The target is an Hpt domain-containing protein from an Acidimicrobiia bacterium.

Target sequence: MEPVTTLVFNEESALAVVGGDREFLGTILGIFLEELPKAIETIDSAVANDDDDAVQKAAHKLKGEAGAIGAEAVAVAAKDLNDSARDRNIAAFSDQWAALRAEIERLIPVIQPYTG

Starting nanobody, numbered sequentially along the chain: QVQLVESGGGLVQAGGSLRLSCAASGNLSDLTVTGWYRQTPGSQRELVATITIRRGGGAGNTNYVDSVKGRFTISGDNAKNTVYLQMSSLKPEDTAVYYCNLADFLDGGFIPERYWGQGTQVTVSS

Computed backbone of the complex, before any changes:
Amino acid sequence: MEPVTTLVFNEESALAVVGGDREFLGTILGIFLEELPKAIETIDSAVANDDDDAVQKAAHKLKGEAGAIGAEAVAVAAKDLNDSARDRNIAAFSDQWAALRAEIERLIPVIQPYTG
Amino acid sequence: QVQLVESGGGLVQAGGSLRLSCAASGNLSDLTVTGWYRQTPGSQRELVATITIRRGGGAGNTNYVDSVKGRFTISGDNAKNTVYLQMSSLKPEDTAVYYCNLADFLDGGFIPERYWGQGTQVTVSS
Repeated sequence: MEPVTTLVFNEESALAVVGGDREFLGTILGIFLEELPKAIETIDSAVANDDDDAVQKAAHKLKGEAGAIGAEAVAVAAKDLNDSARDRNIAAFSDQWAALRAEIERLIPVIQPYTG
Repeated sequence: QVQLVESGGGLVQAGGSLRLSCAASGNLSDLTVTGWYRQTPGSQRELVATITIRRGGGAGNTNYVDSVKGRFTISGDNAKNTVYLQMSSLKPEDTAVYYCNLADFLDGGFIPERYWGQGTQVTVSS
């Protein structure tokens, strides 16, 4: 039976992406954390303006970035918002953005110790 | 396709200085991370310093391992696509092959294309 829960942070997956280079992983995670405030501001503004193209673009970018660093829960929540924006389901934006924001807030303390 | 050319290695007396250069050719994305690594025979390659460069105007960061803090400085010249490692107060323990690694974060992702130089020997004599 496969695991039911999506991980907040999959360290094994993240290390595989960087070929086992733990210090470089710390660098990548630091870059991700540094860019998060701008990503949050972009999505928040796009959702507030019902701008489905802007929501789609920003959610798609965050989904790819989160997936690459093993932030599975953020990637799934970002995928949900991306899919709703693609389908022009603006009614889902507020709740899905709130869920995505909550996963981002869960992620930060988990990955912060990797940054140097 | 990016190619890296390292230069600046050589033989130096303890207490001396060297400046390593890592020149990148090709088109680089807005976000790159360049690291200097070093390796002695029989050991794993270890990170020495990194510099993050954002061509879109964001702030870049530098990081150093403890053994080189205060002695080594990493810097960049974006006009030349070149990253430098200024090494001062060199010790025999700094003797190694120094490798440049450039991670190019292609638009929209955190899976970088990583490129390595061929390495440059630094030898610090007593």

The structures and binding effects described here all come from computation, and none has been measured.

Q: What happens when Gly108, in the binder's CDR3 loop, changes to Asp?

A: The substitution is predicted to be neutral. Gly108 only grazes the target's Lys61 and Glu65, and Asp108 settles against neither. A carboxylate could in principle pair with the lysine, but no such pair appears in the model. The starting nanobody remains the best design so far.

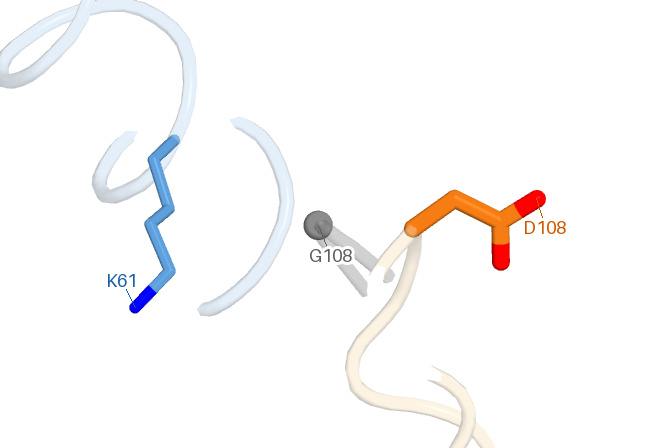
Gly108 to Asp near the target's Lys61, with the old residue in gray, the new one in orange and target residues in blue. These views use one predicted model apiece and draw its polar contacts as dashes; the text counts only contacts that most of the models share.

Q: What about Leu106 to Ile together with Ile111 to Gly, both in CDR3?

A: This pair underperforms in silico and is dropped. Leu106 has no lasting contact with the target, whereas Ile111 rests on the target's Ala68. The variant cannot be placed reliably, so its contacts are unknown. Glycine may give up that packing and loosen the loop, though the round does not separate the two substitutions.

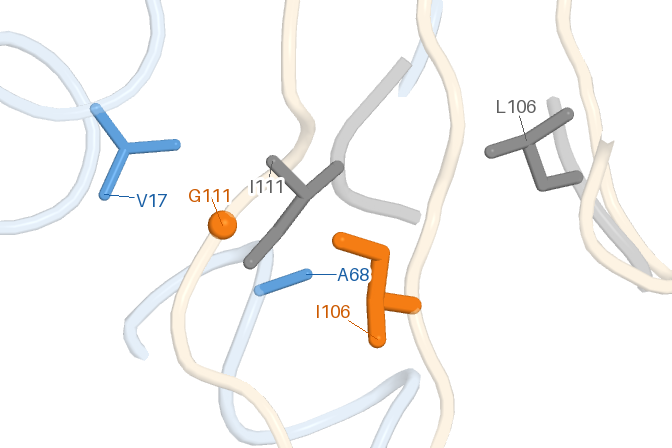
Ile111 to Gly and Leu106 to Ile, with the target's Val17 and Ala68.

Q: Suppose CDR3 takes Gly109 to Lys and Arg114 to Ile. What follows?

A: The combination is predicted to be deleterious, and neither change is kept. Gly109 has no steady partner, but Arg114 forms a salt bridge with the target's Asp21 and lies against its Phe24. No dependable pose emerges for the variant. Isoleucine cannot supply the charge, and a lysine elsewhere in the loop is probably no replacement.

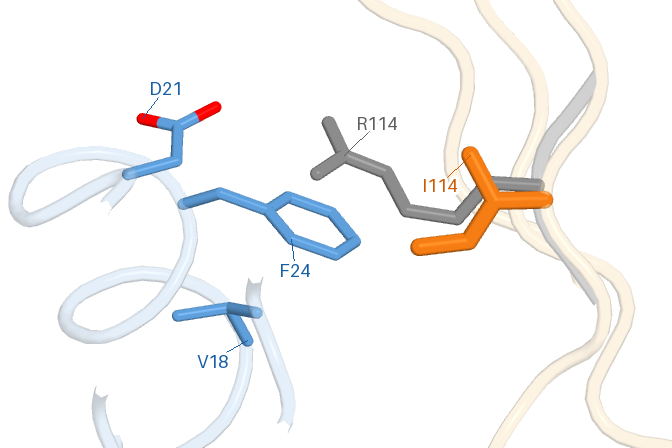
Arg114 to Ile, overlaid on the earlier design's pose beside the target's Val18, Asp21 and Phe24.

Q: How does the binder fare with Phe110 to Tyr and Arg114 to Ser?

A: It underperforms the starting design in silico, so both are discarded. Phe110 in CDR3 sits among the target's Ile31, Phe32, Glu65 and Ile69. Tyrosine would bring a hydroxyl into this mostly nonpolar site, while serine would forfeit the salt bridge to the target's Asp21. Either could matter, and the variant's placement is too uncertain to say which.

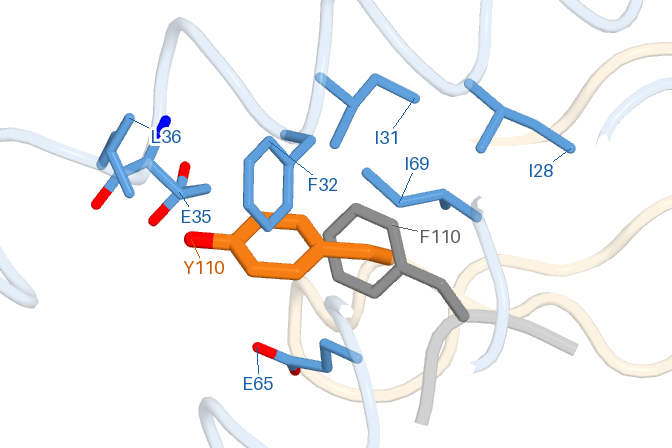
Phe110 to Tyr among the target's Ile28, Ile31, Phe32, Glu65 and Ile69.

Q: What does Pro112 to Phe, in CDR3, do on its own?

A: It is predicted to be beneficial, and the variant becomes the best design so far. Proline meets only Phe24 on the target. Phenylalanine keeps that contact and also reaches the target's Val17 and Ile28. With no other substitution present, the gain belongs to this one, most likely because the larger ring covers more of the hydrophobic surface of the target's helices.

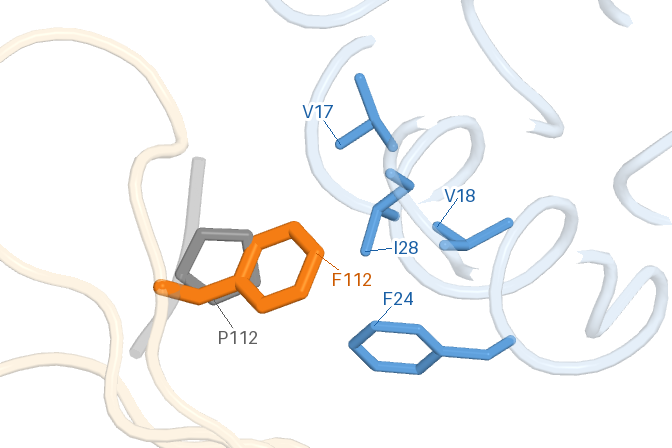
Pro112 to Phe, with the target's Val17, Val18, Phe24 and Ile28.

Q: With Phe112 in place, what comes of Thr52 to Val in CDR2 and Phe110 to Met in CDR3?

A: The variant outperforms the best design so far in silico, and both substitutions carry forward. Val52 leans on the target's Ile31 as threonine does, but a methyl in place of the hydroxyl may suit that nonpolar partner better. Met110 retains the ring's contacts with the target's Ile28, Ile31, Glu65 and Ile69 while giving up Phe32, and the binder's Phe105 gains contact with the target's Ile31. A flexible side chain may let the loop settle, but neither substitution can be credited alone.

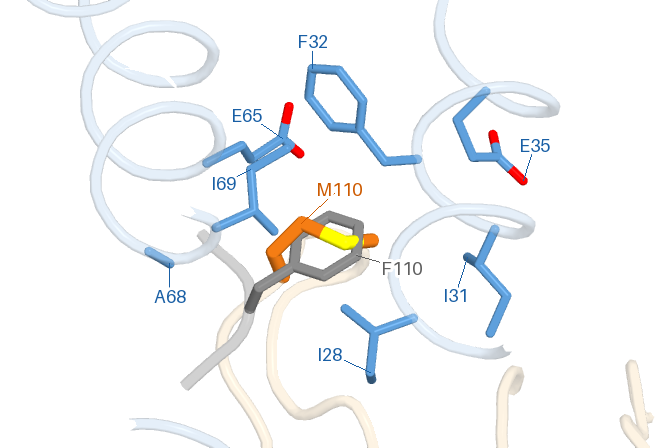
Phe110 to Met among the target's Ile28, Ile31, Phe32, Glu65 and Ile69.

Q: What is the effect of Ala103 to Leu with Gly108 to Asn, both in CDR3?

A: The pair is predicted to be strongly deleterious and is set aside. Ala103 sits against the target's Phe24, while Gly108 just skims its Lys61 and Glu65. The variant has no trustworthy pose to inspect. Since position 108 tolerates Asp in the first round, the likelier cause is a leucine crowding the space that alanine fits.

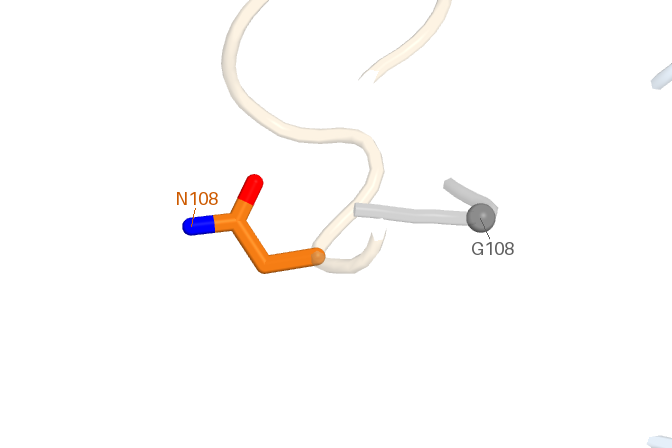
Gly108 to Asn, overlaid on the earlier design's pose, with no target residue close enough to draw.

Q: And if Leu31 to Val, in the binder's CDR1, accompanies Gly108 to Asp?

A: The result underperforms in silico and is not kept. The binder's Leu31 packs against the target's Ile31, which the shorter valine hardly reaches. Asp108 again loses glycine's faint contacts with the target's Lys61 and Glu65. Because Asp108 alone is predicted to be neutral in the starting design, suspicion falls on the shortened side chain in CDR1.

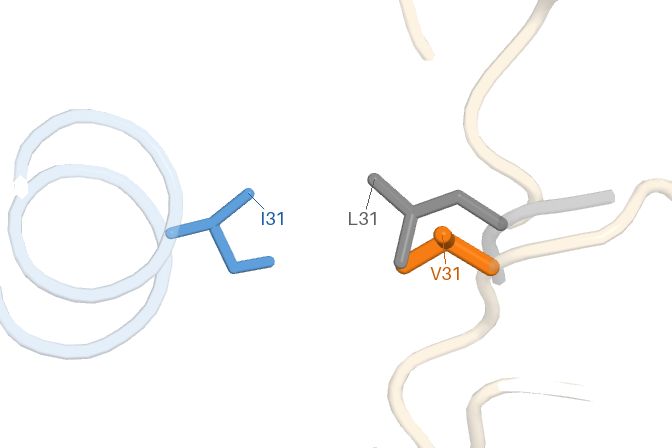
The binder's Leu31 to Val beside the target's Ile31.

Q: How do Phe105 to Trp and Arg114 to Lys play out in CDR3?

A: They underperform by a wide margin in silico, and both are rejected. Phe105 lies on the target's Ile28 and Ile31, and Arg114 engages its Asp21 and Phe24. With the substitutions, the model finds no reliable arrangement. Tryptophan may be too bulky here, and lysine, though still positive, lacks arginine's flat guanidinium group and some of its reach. Their separate effects are unresolved.

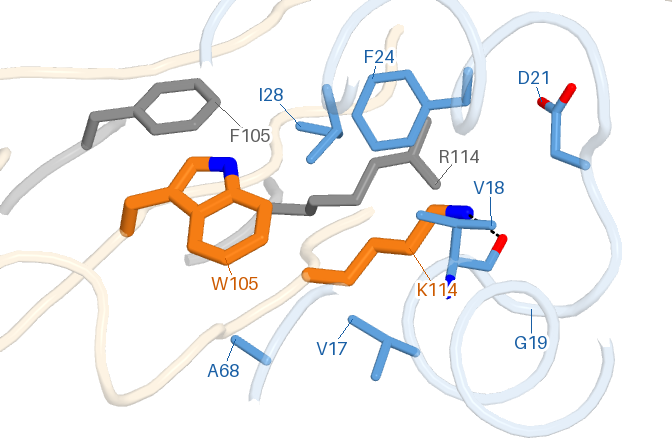
Phe105 to Trp and Arg114 to Lys, with target residues including Asp21, Phe24 and Ile28.

Q: Where do Arg54 to Pro in CDR2 and Phe112 to Trp in CDR3 lead?

A: This combination is predicted to be deleterious, so Arg54 and Phe112 stay. Proline loses arginine's salt bridges to the target's Glu34 and Glu35 and makes no steady contact in return. Trp112 adds the target's Val18 to Val17, Phe24 and Ile28. Elsewhere, however, the binder's Val33, Tyr37 and Met110 lose their packing against the target's Phe24, Asp21 and Ile31, respectively. The local gain seems outweighed by losses across the interface.

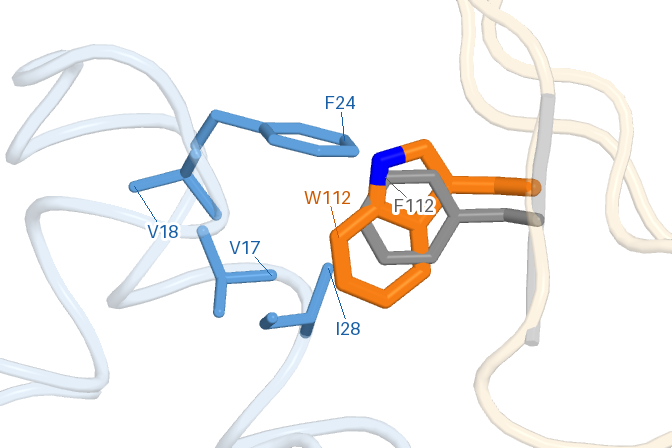
Phe112 to Trp, with the target's Val17, Val18, Phe24 and Ile28.

Q: What should we expect from Val33 to Ile in CDR1 and Gly109 to Pro in CDR3?

A: In silico, the variant underperforms the best design so far and is dropped. Ile33 keeps valine's contacts with the target's Phe24 and Thr27 and adds its Ile31. Pro109 rests on the target's Glu65, which glycine only brushes. The binder's Met110 picks up the target's Ala68, but both it and Phe105 lose the target's Ile31. The new contacts may therefore come at the price of better ones.

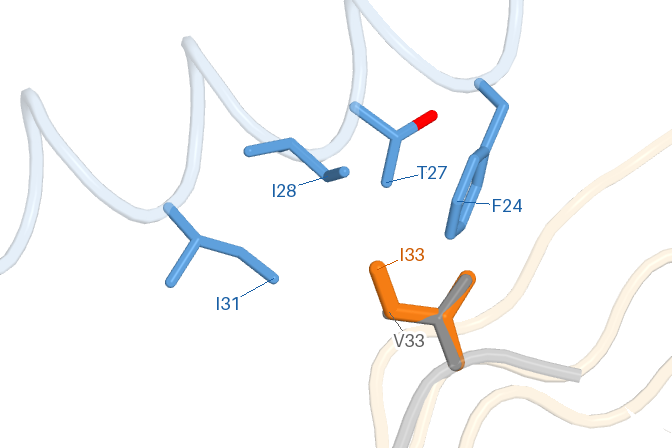
Val33 to Ile, with the target's Phe24, Thr27, Ile28 and Ile31.

Q: What if the binder takes Leu31 to Ile and Arg114 to Thr?

A: The effect is predicted to be severely deleterious, and neither is retained. The variant cannot be positioned with confidence, so we cannot tell whether the new isoleucine preserves leucine's contact with the target's Ile31. Threonine cannot form a salt bridge with the target's Asp21. Variants with Ile, Ser, Lys and Thr at 114 all lose a reliable pose, which suggests a need for arginine, although each carries a second substitution.

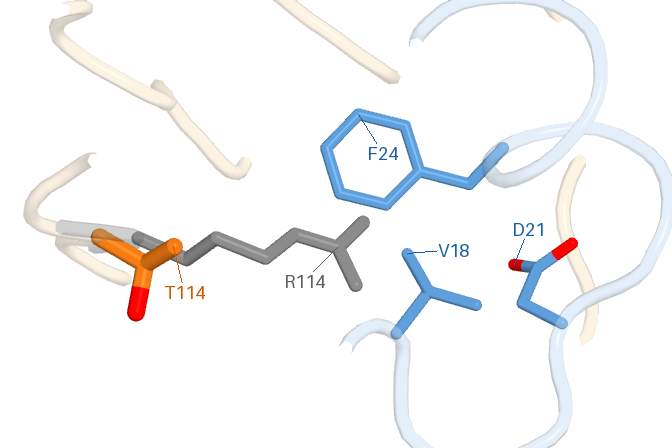
Arg114 to Thr, with the target's Val18, Asp21 and Phe24.

Q: How does the design respond to Arg54 to Leu with Phe105 to Tyr?

A: It underperforms heavily in silico, leaving the best design so far unchanged. Leucine has no charge to offer the target's Glu34 and Glu35, and tyrosine adds a polar group to a ring that lies on the target's Ile28 and Ile31. Both are plausible costs, but without a credible pose for the variant they remain inferences.

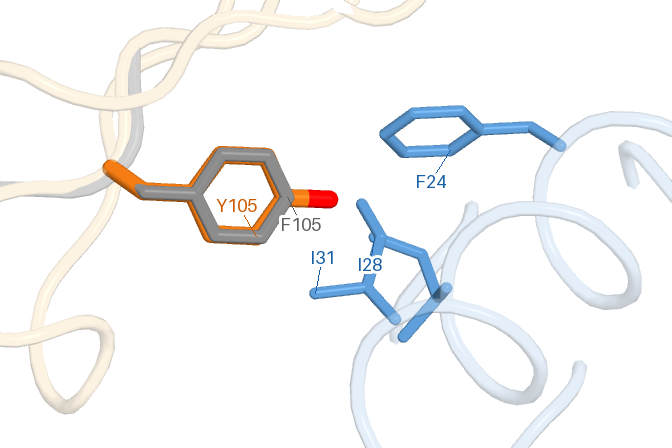
Phe105 to Tyr, overlaid on the earlier design's pose beside the target's Phe24, Ile28 and Ile31.

Q: What results from Thr50 to Asn in CDR2 and Met110 to Leu in CDR3?

A: Together they are predicted to be beneficial, and both join the best design so far. Thr50 only brushes the target's Thr27, whereas the longer asparagine makes a hydrogen bond to it. Leu110 keeps the target's Ile28 and Glu65, trading Ile31 and Ile69 for Phe32. Nearby, the binder's Phe105 exchanges the target's Ile31 for Phe24, and Phe112 reaches the target's Val18. The gain could come from the hydrogen bond, the repacking or both.

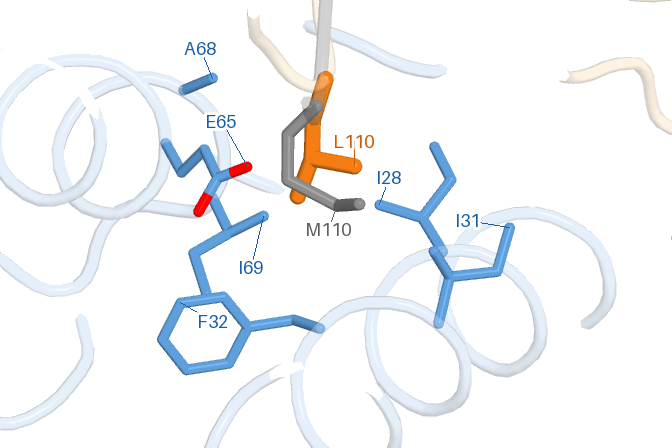
Met110 to Leu among the target's Ile28, Ile31, Phe32, Glu65 and Ile69.

Q: Now take Asn50 to Thr and Val52 to Leu, both in CDR2. What happens?

A: The variant greatly underperforms in silico, so Asn50 and Val52 remain. Threonine loses the hydrogen bond to the target's Thr27 and finds no stable partner. Leu52 contacts the target's Ile31 just as valine does, so its extra bulk reaches nothing new. This fits a useful role for Asn50, though crowding by leucine may also contribute.

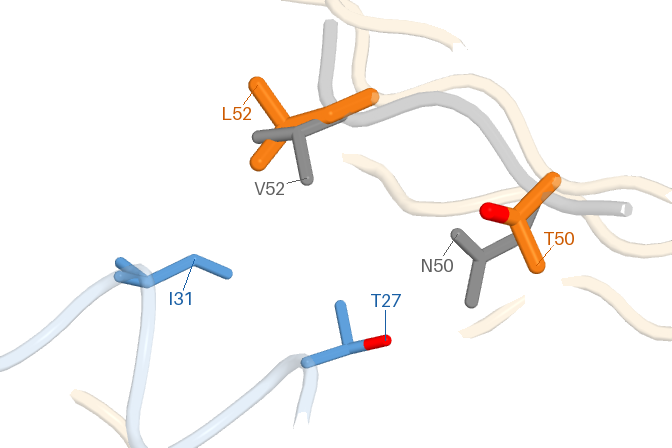
Val52 to Leu and Asn50 to Thr, with the target's Thr27 and Ile31.

Q: What do Arg54 to Tyr and Phe112 to Met bring?

A: They are predicted to be deleterious and are left behind. Tyr54 makes a hydrogen bond to the target's Glu35, in place of arginine's salt bridges to Glu34 and Glu35. Met112 holds the target's Phe24 and Ile28 but lets go of Val17 and Val18. Each replacement does only part of its predecessor's job, so either may account for the decline.

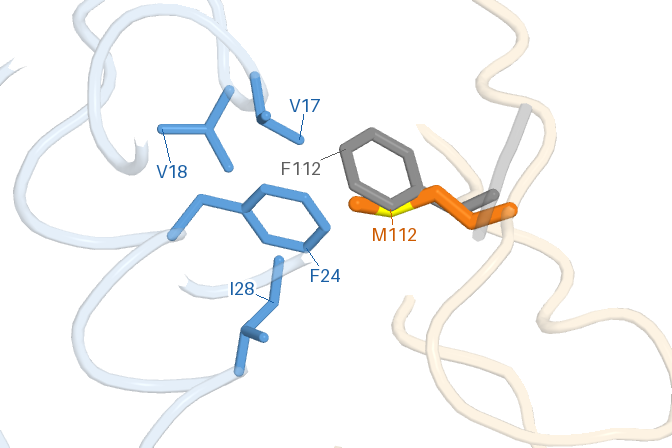
Phe112 to Met, with the target's Val17, Val18, Phe24 and Ile28.

Q: How about Gly108 to Thr and Gly109 to Asn, side by side in CDR3?

A: The variant performs about level with the best design so far in silico, and the glycines stay. Thr108 grazes the target's Lys61, as glycine does, and also its Glu65. Asn109 rests on the target's Gly64, replacing a faint contact with Glu65. These positions appear to lie at the rim of the interface, where modest polar side chains change little.

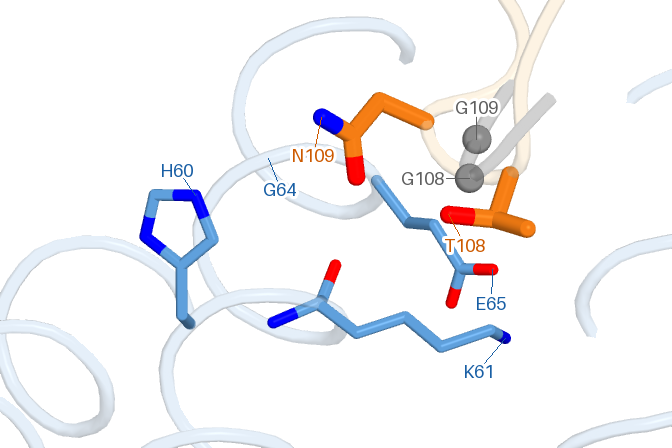
Gly108 to Thr and Gly109 to Asn, with the target's His60, Lys61, Gly64 and Glu65.

Q: What does Val33 to Leu, in CDR1, do by itself?

A: It is predicted to be strongly deleterious, and valine is retained. Leu33 still meets the target's Phe24 and Thr27, but the binder's Leu31 loses the target's Ile31, and its Phe105 loses the target's Phe24. Here the effect belongs to a single substitution. A larger side chain probably nudges its neighbors out of place, a reading that also fits the earlier round with Ile33.

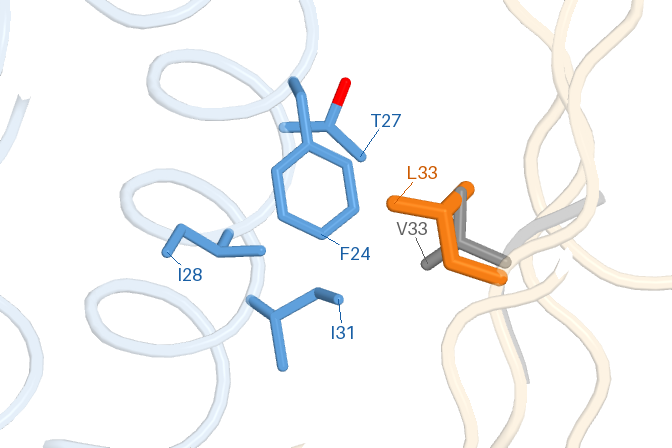
Val33 to Leu, with the target's Phe24, Thr27, Ile28 and Ile31.

The best design overall carries Thr50 to Asn, Thr52 to Val, Phe110 to Leu (by way of Met) and Pro112 to Phe. It far outperforms the starting nanobody in silico, and its interface is predicted with confidence.

Final sequence: QVQLVESGGGLVQAGGSLRLSCAASGNLSDLTVTGWYRQTPGSQRELVANIVIRRGGGAGNTNYVDSVKGRFTISGDNAKNTVYLQMSSLKPEDTAVYYCNLADFLDGGLIFERYWGQGTQVTVSS

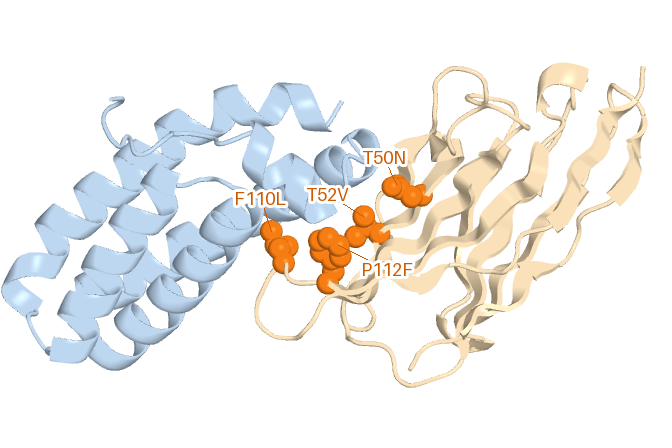
The final complex, with the target in pale blue, the binder in pale orange and the side chains that differ from the start as orange spheres.

Against this target, the predictions favor a binder that covers the hydrophobic helical surface of Val17, Val18, Phe24, Ile28, Ile31 and Phe32 with closely fitted nonpolar side chains. On the binder, the clearest case is Phe112, whose predicted benefit is seen in isolation. Phe105 and an aliphatic Leu110 work alongside it, together with Leu31 and the small Val33, Val52 and Ala103.

Around that core, the predictions favor matched polar partners: Arg114 for the target's Asp21, Arg54 for its Glu34 and Glu35, and Asn50 for its Thr27. The binder's framework adds hydrogen bonds from Tyr37 to the target's Asp21 and from Asn61 to its Glu34, plus packing of Leu47 on its Glu23, though no round tests these.

The predictions argue against enlarging the binder's Val33. On the less direct evidence of paired substitutions, they also disfavor replacing either arginine, shortening Leu31 or Ile111, and adding bulk at 52, 103, 105 or beyond phenylalanine at 112. Small polar residues at 108 and 109 appear tolerated but bring no predicted gain. A new contact seems worth having when it suits the target's chemistry and leaves the surrounding packing and salt bridges largely intact.